# Fitting a helical minibinder to an HPt domain-containing protein

A loop methionine was the landmark of this site, its flexible, sulfur-containing side chain lying against the binder's first helix. It belonged to the target, an HPt domain-containing protein from Eubacteriales.

Target sequence: MITKEFCDEWDGVGLNVKDMIEHFMDSESMFLKYLYKFFDSADSVVLELTSAAEREDYQQMLFSAHALKGLAGNIGLNGVFLPAKKIVDDIRSGDHSQCGEEFRKLQENYYKAAGIAKKYKQA

Starting minibinder, 67 residues: SEEEETEEEKEEERKFLERLARYRMEKIKKKRENGEEISEQERYNLLFVIQQMIANGLDAEEYLAPF

Structure prediction before any mutation:
Amino acid sequence: MITKEFCDEWDGVGLNVKDMIEHFMDSESMFLKYLYKFFDSADSVVLELTSAAEREDYQQMLFSAHALKGLAGNIGLNGVFLPAKKIVDDIRSGDHSQCGEEFRKLQENYYKAAGIAKKYKQA
Amino acid sequence: SEEEETEEEKEEERKFLERLARYRMEKIKKKRENGEEISEQERYNLLFVIQQMIANGLDAEEYLAPF
């Protein structure tokens, strides 16, 4: 159910719901289907990224962040997409200095988004 | 339907995926005709739909043309 409250909560993690429905050819039901499926795929990638970040394994961080960037970008989840992109770009340029901070932003936004999804998926 | 997809729901998804693949492929084609670069995310977005089509038993070969 697409209410103002629903839109406002997703805005809080950088997802413009109305804009993304348009990118899915105005299909609310199909956008929501793939929005909720995102979390099924992304959970394991976030755990891999978390483990890599804890070990300061920047090669694995690059791999996991790149996968998460693509997944989040497809549904427009910018709270995850932008930190993931920053991690990828920085590691590719040999700059690891912000990876920890960007990972913490990503993790916080991911689990906030997962909470919103759980709230409305089971309504 | 909370737990099971009906055959009607599966067919609706297949139709949607074909339309979405065509929609996204046409956007890529138009950008190439204009001499514009295709972003990594735009390529991923089309590939995502192709993967969903294959998972749903659809032939997606015609949508591989931009790659």

Every interface here was generated by a model, and every effect on binding was computed rather than measured.

In the starting design, the binder's first helix ran past that methionine, Met25, and the target's Phe24, Met30, Lys33 and Tyr34. Its second helix reached Tyr34, Lys37 and the target stretch from His66 to Asn74. Each variant was built from, and compared with, the best design so far, called the parent. All mutations were in the binder.

## The first helix and the Met25 loop

Phe16Met was predicted to destabilize the complex greatly. In the parent, this first-helix ring lay against the target's Phe24, Met25, Ser27 and Met30. Methionine kept only Met30 of these and met Lys33 and Tyr34 as the binder shifted, while the salt bridge from binder Glu5 to target Lys33 broke. A flexible chain apparently could not replace a broad ring against the loop.

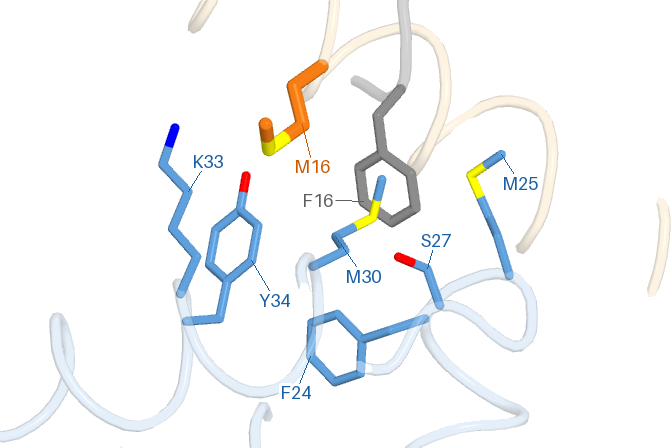
Phe16Met, with the old side chain in gray, the new one in orange, and target residues including Phe24, Met25, Met30 and Tyr34 in blue. Dashes in these pictures mark polar contacts in a single prediction; the description keeps to bonds found in a majority of the models.

Glu5Lys+Arg19Met+Leu20Met scored far below the parent. The binder's loop residue Glu5 had paired with target Lys33, while Arg19 had rested on target Met25 and Leu20 on Phe24 and Met25. The variant could not be placed reliably on the target. Charge repulsion and altered packing were both plausible causes, but the mutations could not be judged separately.

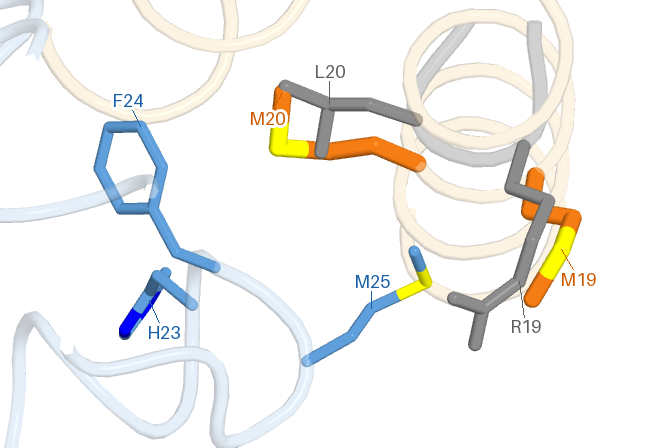
Leu20Met and Arg19Met beside the target's His23, Phe24 and Met25.

Arg19Lys left computed binding about the same, and the parent was kept. Lysine leaned on the target's Met25 as arginine had, suggesting that the hydrocarbon stem common to both was enough for this contact.

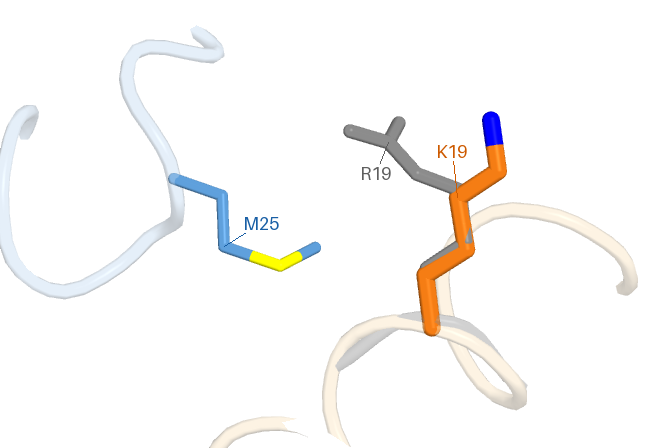
Arg19Lys next to the target's Met25.

With Phe16Leu+Leu17Glu+Gln52Asn, computed binding went down. The binder shifted, and Leu16 met the target's Met30 and Lys33 instead of the loop. Position 17 only grazed target Tyr34 before and after. On the second helix, the shorter Asn52 lost glutamine's packing against Tyr34 and its hydrogen bond to target Lys37. The shift echoed Phe16Met, though any of the mutations could have contributed.

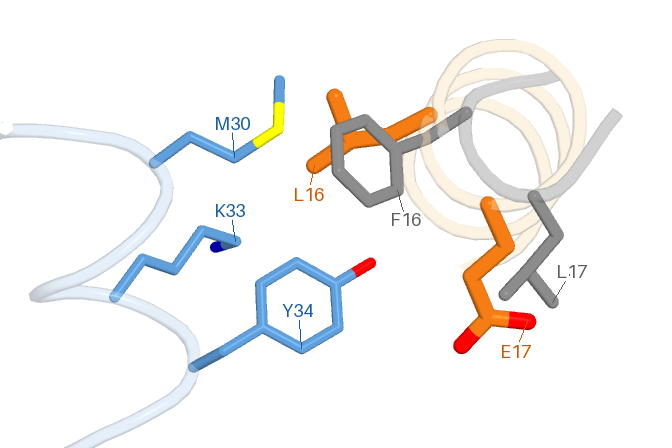
Phe16Leu and Leu17Glu near the target's Met30, Lys33 and Tyr34, with the old binder laid onto the new pose.

## The second helix opposite Gly70 and Asn74

Leu17Asn+Tyr44Phe+Gln52Asn was predicted to destabilize the complex severely. In the parent, Tyr44 lay on the target's Gly70 and Asn74, Gln52 reached Tyr34 and Lys37, and Leu17 brushed Tyr34. The variant removed a hydroxyl, shortened an amide side chain and made a hydrophobic position polar. No dependable arrangement emerged, so contacts could not show which change mattered.

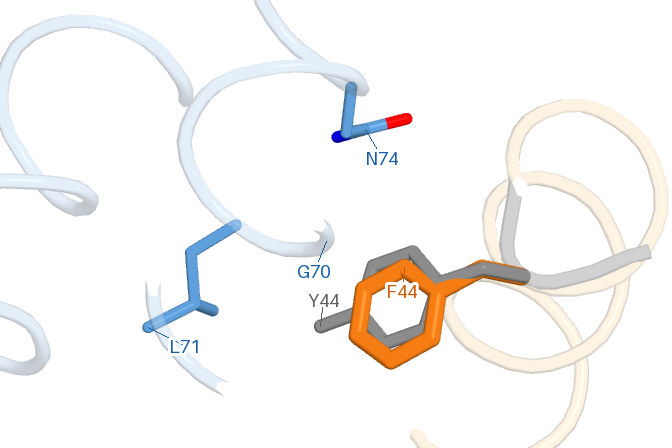
Tyr44Phe by the target's Gly70, Leu71 and Asn74, with the variant laid onto the parent's pose.

Computed binding fell steeply with Lys27Phe+Tyr44Arg+Phe48Lys. Binder Lys27 had only skimmed target His23, but Tyr44 and Phe48 together had covered the target's Gly70, Asn74 and Tyr34. The variant's placement was uncertain. Exchanging both rings for positive charges may have removed useful packing, although neither exchange was tested alone.

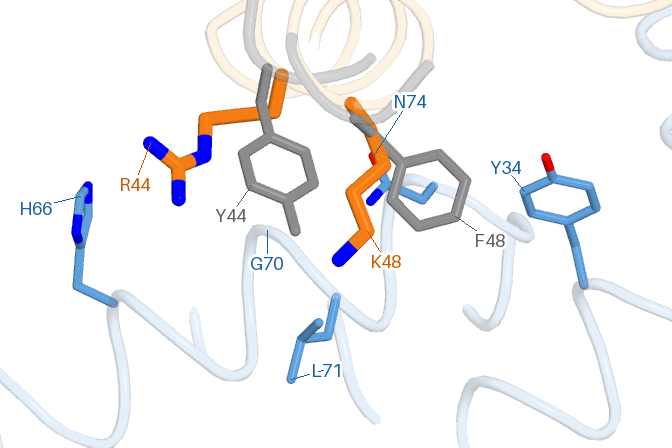
Tyr44Arg and Phe48Lys facing the target's Tyr34, His66, Gly70 and Asn74.

## The first-helix face along Phe24, Met30 and Lys33

Leu20Tyr scored below the parent. Tyrosine kept leucine's contacts with the target's Phe24 and Met25 and added a hydrogen bond to His23. Elsewhere, however, the binder's Arg24 and Tyr44 both lost hold of target Asn74. The larger ring may have nudged the helices out of position, so that a local gain came at a wider cost.

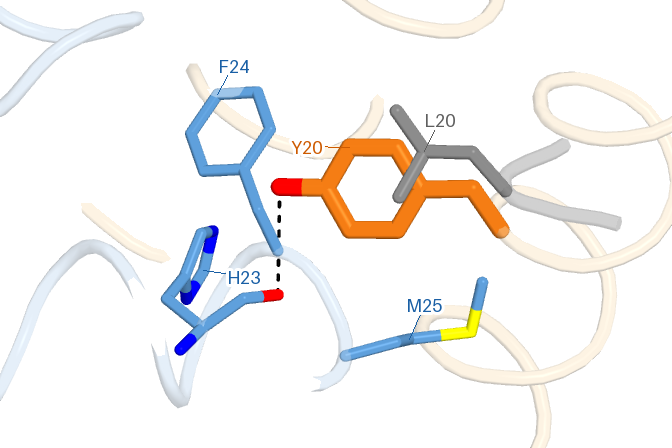
Leu20Tyr with the target's His23, Phe24 and Met25.

For Phe16Ile+Leu17Tyr+Gln41Tyr, the prediction was a much less stable complex. Binder Gln41, on the second helix, had hydrogen-bonded to the backbone of target Gly70 and touched Gly73. The variant replaced that amide, removed the Phe16 ring and added bulk at position 17 near target Tyr34. It found no convincing position on the target, leaving the cause unresolved.

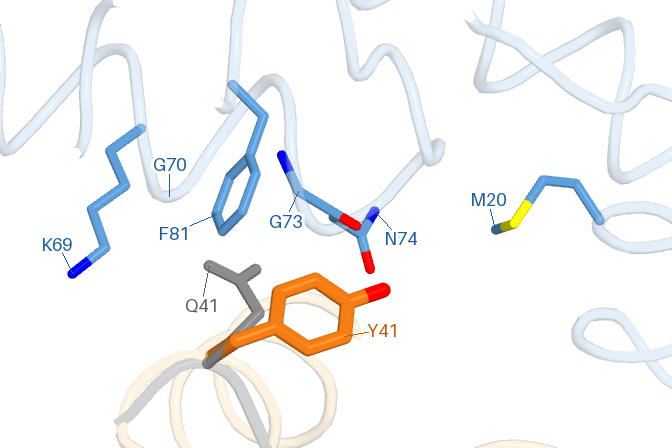
Gln41Tyr near the target's Lys69, Gly70, Gly73 and Asn74, with the variant superimposed on the parent's pose.

Glu13Asp sent computed binding sharply down. The parent's glutamate lay against the target's Met30 and Lys33, formed a salt bridge with Lys33 and hydrogen-bonded to Tyr34. Aspartate, one methylene shorter, kept only the salt bridge. Charge alone therefore seemed insufficient, and the position probably needed glutamate's reach too.

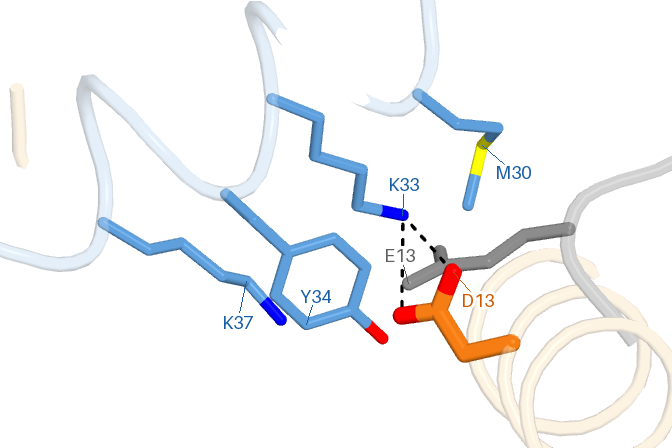
Glu13Asp among the target's Met30, Lys33, Tyr34 and Lys37.

Leu20Val scored far below the parent. Where leucine had nestled against the target's Phe24 and Met25, valine scarcely reached Met25, and binder Phe16 lost that methionine as well. Valine is shorter and less suited to helices. Together with the tyrosine result, this suggested a space fitted closely to leucine.

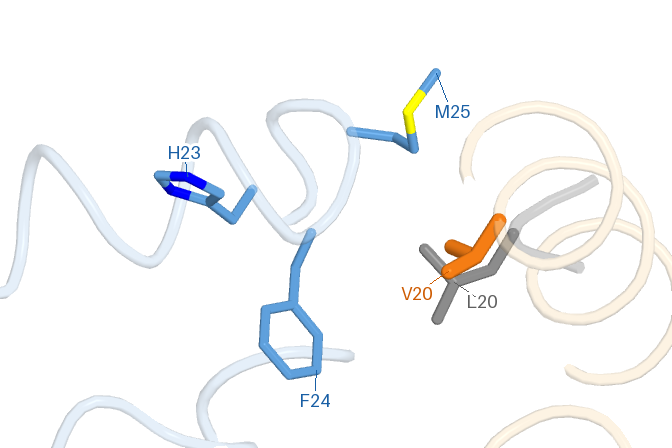
Leu20Val opposite the target's His23, Phe24 and Met25.

## Both helices, from Asn74 to Lys33 and Lys37

Tyr23Lys+Tyr44Gln+Leu58Glu was predicted to stabilize the complex, and this variant became the parent. On the first helix, Lys23 rested on target Met25 as tyrosine had. On the second, Gln44 exchanged ring packing on the target's Gly70 and Asn74 for a hydrogen bond to Asn74. Loop position 58 had no lasting target contact in either form.

The surroundings also adjusted. Binder Phe48 gained contact with target Phe24 while Leu20 lost it, and binder Arg24 and Gln41 let go of target Asn74 and Gly73, respectively. Pairing an amide with Asn74 may have suited this polar patch, but the gain could be credited only to the mutations as a set.

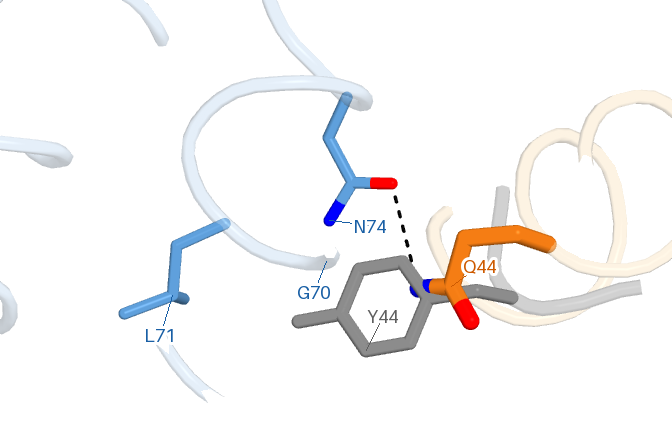
Tyr44Gln beside the target's Gly70, Leu71 and Asn74.

Glu13Lys scored far below this new parent. Lysine made only glancing contact with the target's Met30, Lys33 and Tyr34, losing glutamate's packing, salt bridge and hydrogen bond. A positive charge beside Lys33 was probably repelled. Aspartate had offered the charge without the length, and lysine offered length with the opposite charge.

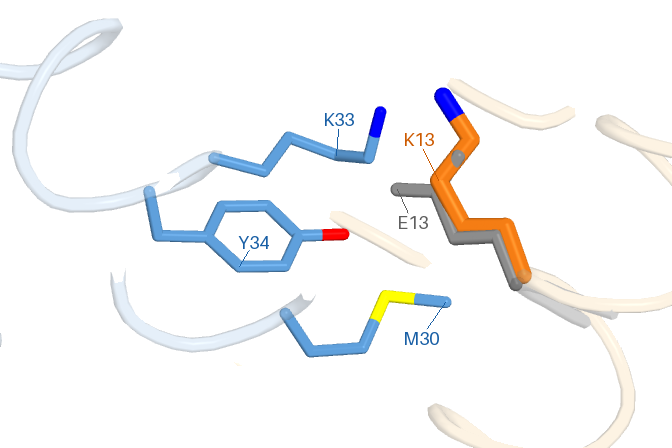
Glu13Lys facing the target's Met30, Lys33 and Tyr34.

Computed binding dropped heavily with Glu12Asp+Glu13Pro+Lys23Ile. In the parent, Glu12 brushed target Met30, Glu13 engaged Met30, Lys33 and Tyr34, and Lys23 lay on Met25. The variant gave no trustworthy model of the complex. Proline lacks the carboxylate and tends to disrupt helices, which made it a likely but unproven cause.

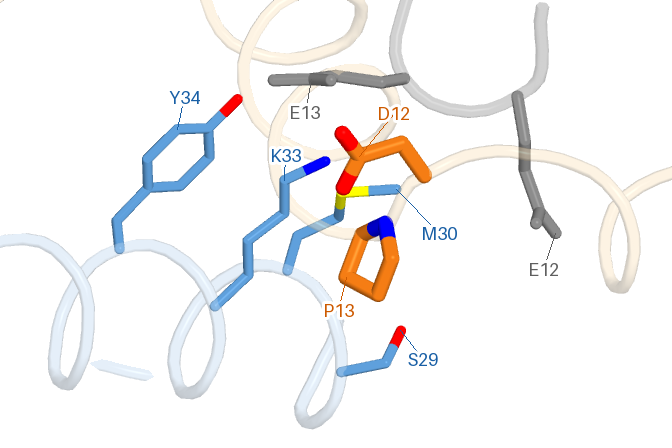
Glu13Pro and Glu12Asp near the target's Ser29, Met30, Lys33 and Tyr34, with the variant laid onto the parent's pose.

Gln52Glu scored about level with the parent and was not carried forward. Glutamate stayed against target Tyr34 and added a salt bridge to Lys37, while binder Leu20 and Gln41 regained target Phe24 and Gly73, respectively. The added contacts did not explain the flat result. The cost of drawing charged groups out of water may have offset them.

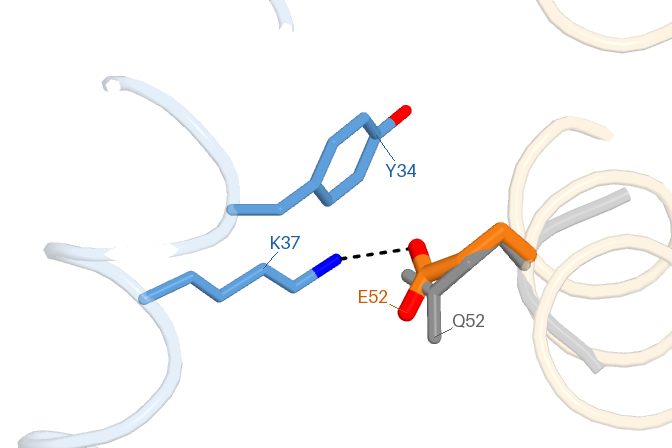
Gln52Glu with the target's Tyr34 and Lys37.

## His23 and the adjoining loop

With Asn45Asp, computed binding went up, and the mutation was carried forward. The second-helix asparagine had made no persistent target contact, whereas aspartate touched target His23 and hydrogen-bonded to it. Binder Arg24 also gained packing and a hydrogen bond with that histidine. A carboxylate is a stronger hydrogen-bond acceptor than an amide of similar size, and its charge may have helped position the arginine.

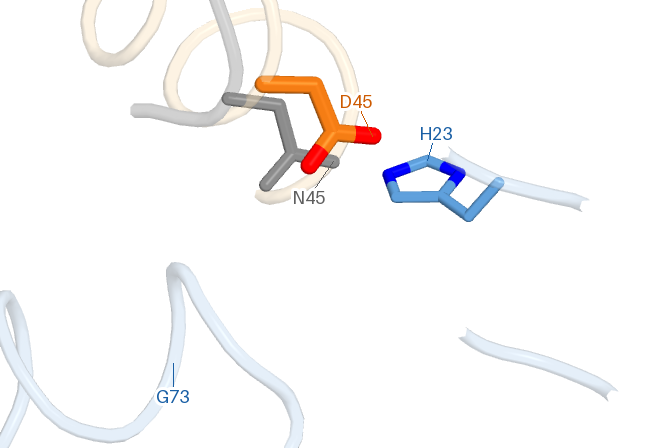
Asn45Asp beside the target's His23 and Gly73.

Leu20Lys was predicted to destabilize the complex greatly. In the updated parent, leucine lay against both Phe24 and Met25 of the target, but the lysine variant could not be positioned with any certainty. Burying a charge against these nonpolar side chains was probably costly, in keeping with a position that favored a medium-sized hydrophobic residue.

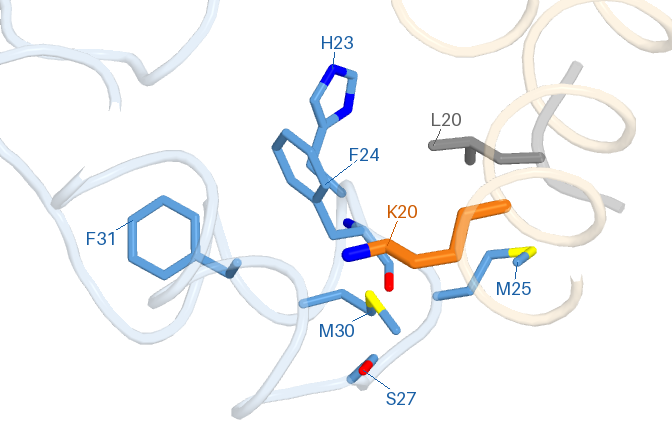
Leu20Lys near the target's Phe24, Met25, Met30 and Phe31, with the variant superimposed on the parent's pose.

Arg22Lys made no appreciable difference to computed binding, so arginine stayed. Neither side chain at this first-helix position held a steady contact with the target, and the positive charge was preserved.

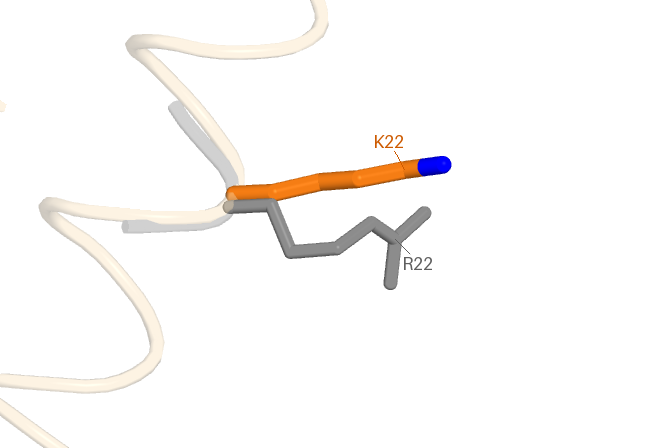
Arg22Lys, with no target residue close enough to be drawn.

## The assembled interface

The best design was the one carrying Tyr23Lys+Tyr44Gln+Asn45Asp+Leu58Glu. It scored far above the starting design, and its interface was predicted with confidence.

Final sequence: SEEEETEEEKEEERKFLERLARKRMEKIKKKRENGEEISEQERQDLLFVIQQMIANGEDAEEYLAPF

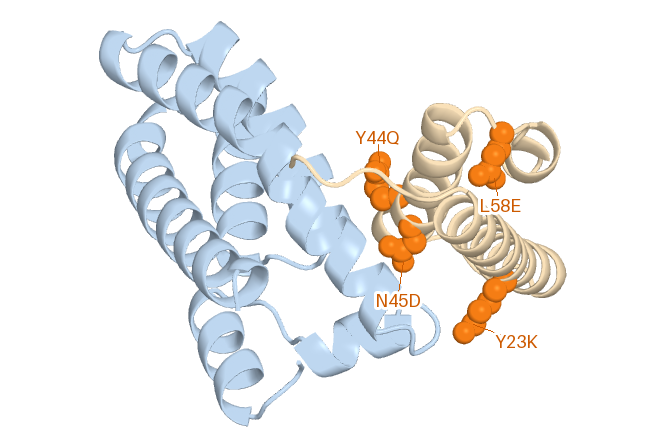
The whole final complex, with the target in pale blue, the binder in pale orange and the side chains that differ from the start as orange spheres.

Against the target's Phe24 and Met25, the predictions favored closely fitted hydrophobic side chains: an aromatic ring at binder position 16 and leucine at 20. Long side chains at 19 and 23 flanked Met25, with arginine and lysine about equal at 19. Position 13 called for glutamate, whose length and charge served the target's Met30, Lys33 and Tyr34 together.

On the second helix, the favored design kept Phe48 against the target's Phe24, Tyr34 and Asn74, and used aspartate at 45 to engage target His23 alongside binder Arg24. Glutamine at 44 was favored only as part of a combination. An added salt bridge from position 52 brought no clear predicted benefit.

The predictions argued against shortening Glu13 or reversing its charge, giving up the ring at 16, and making position 20 smaller, bulkier or positively charged. They favored keeping that first-helix core intact while adjusting the polar contacts around it.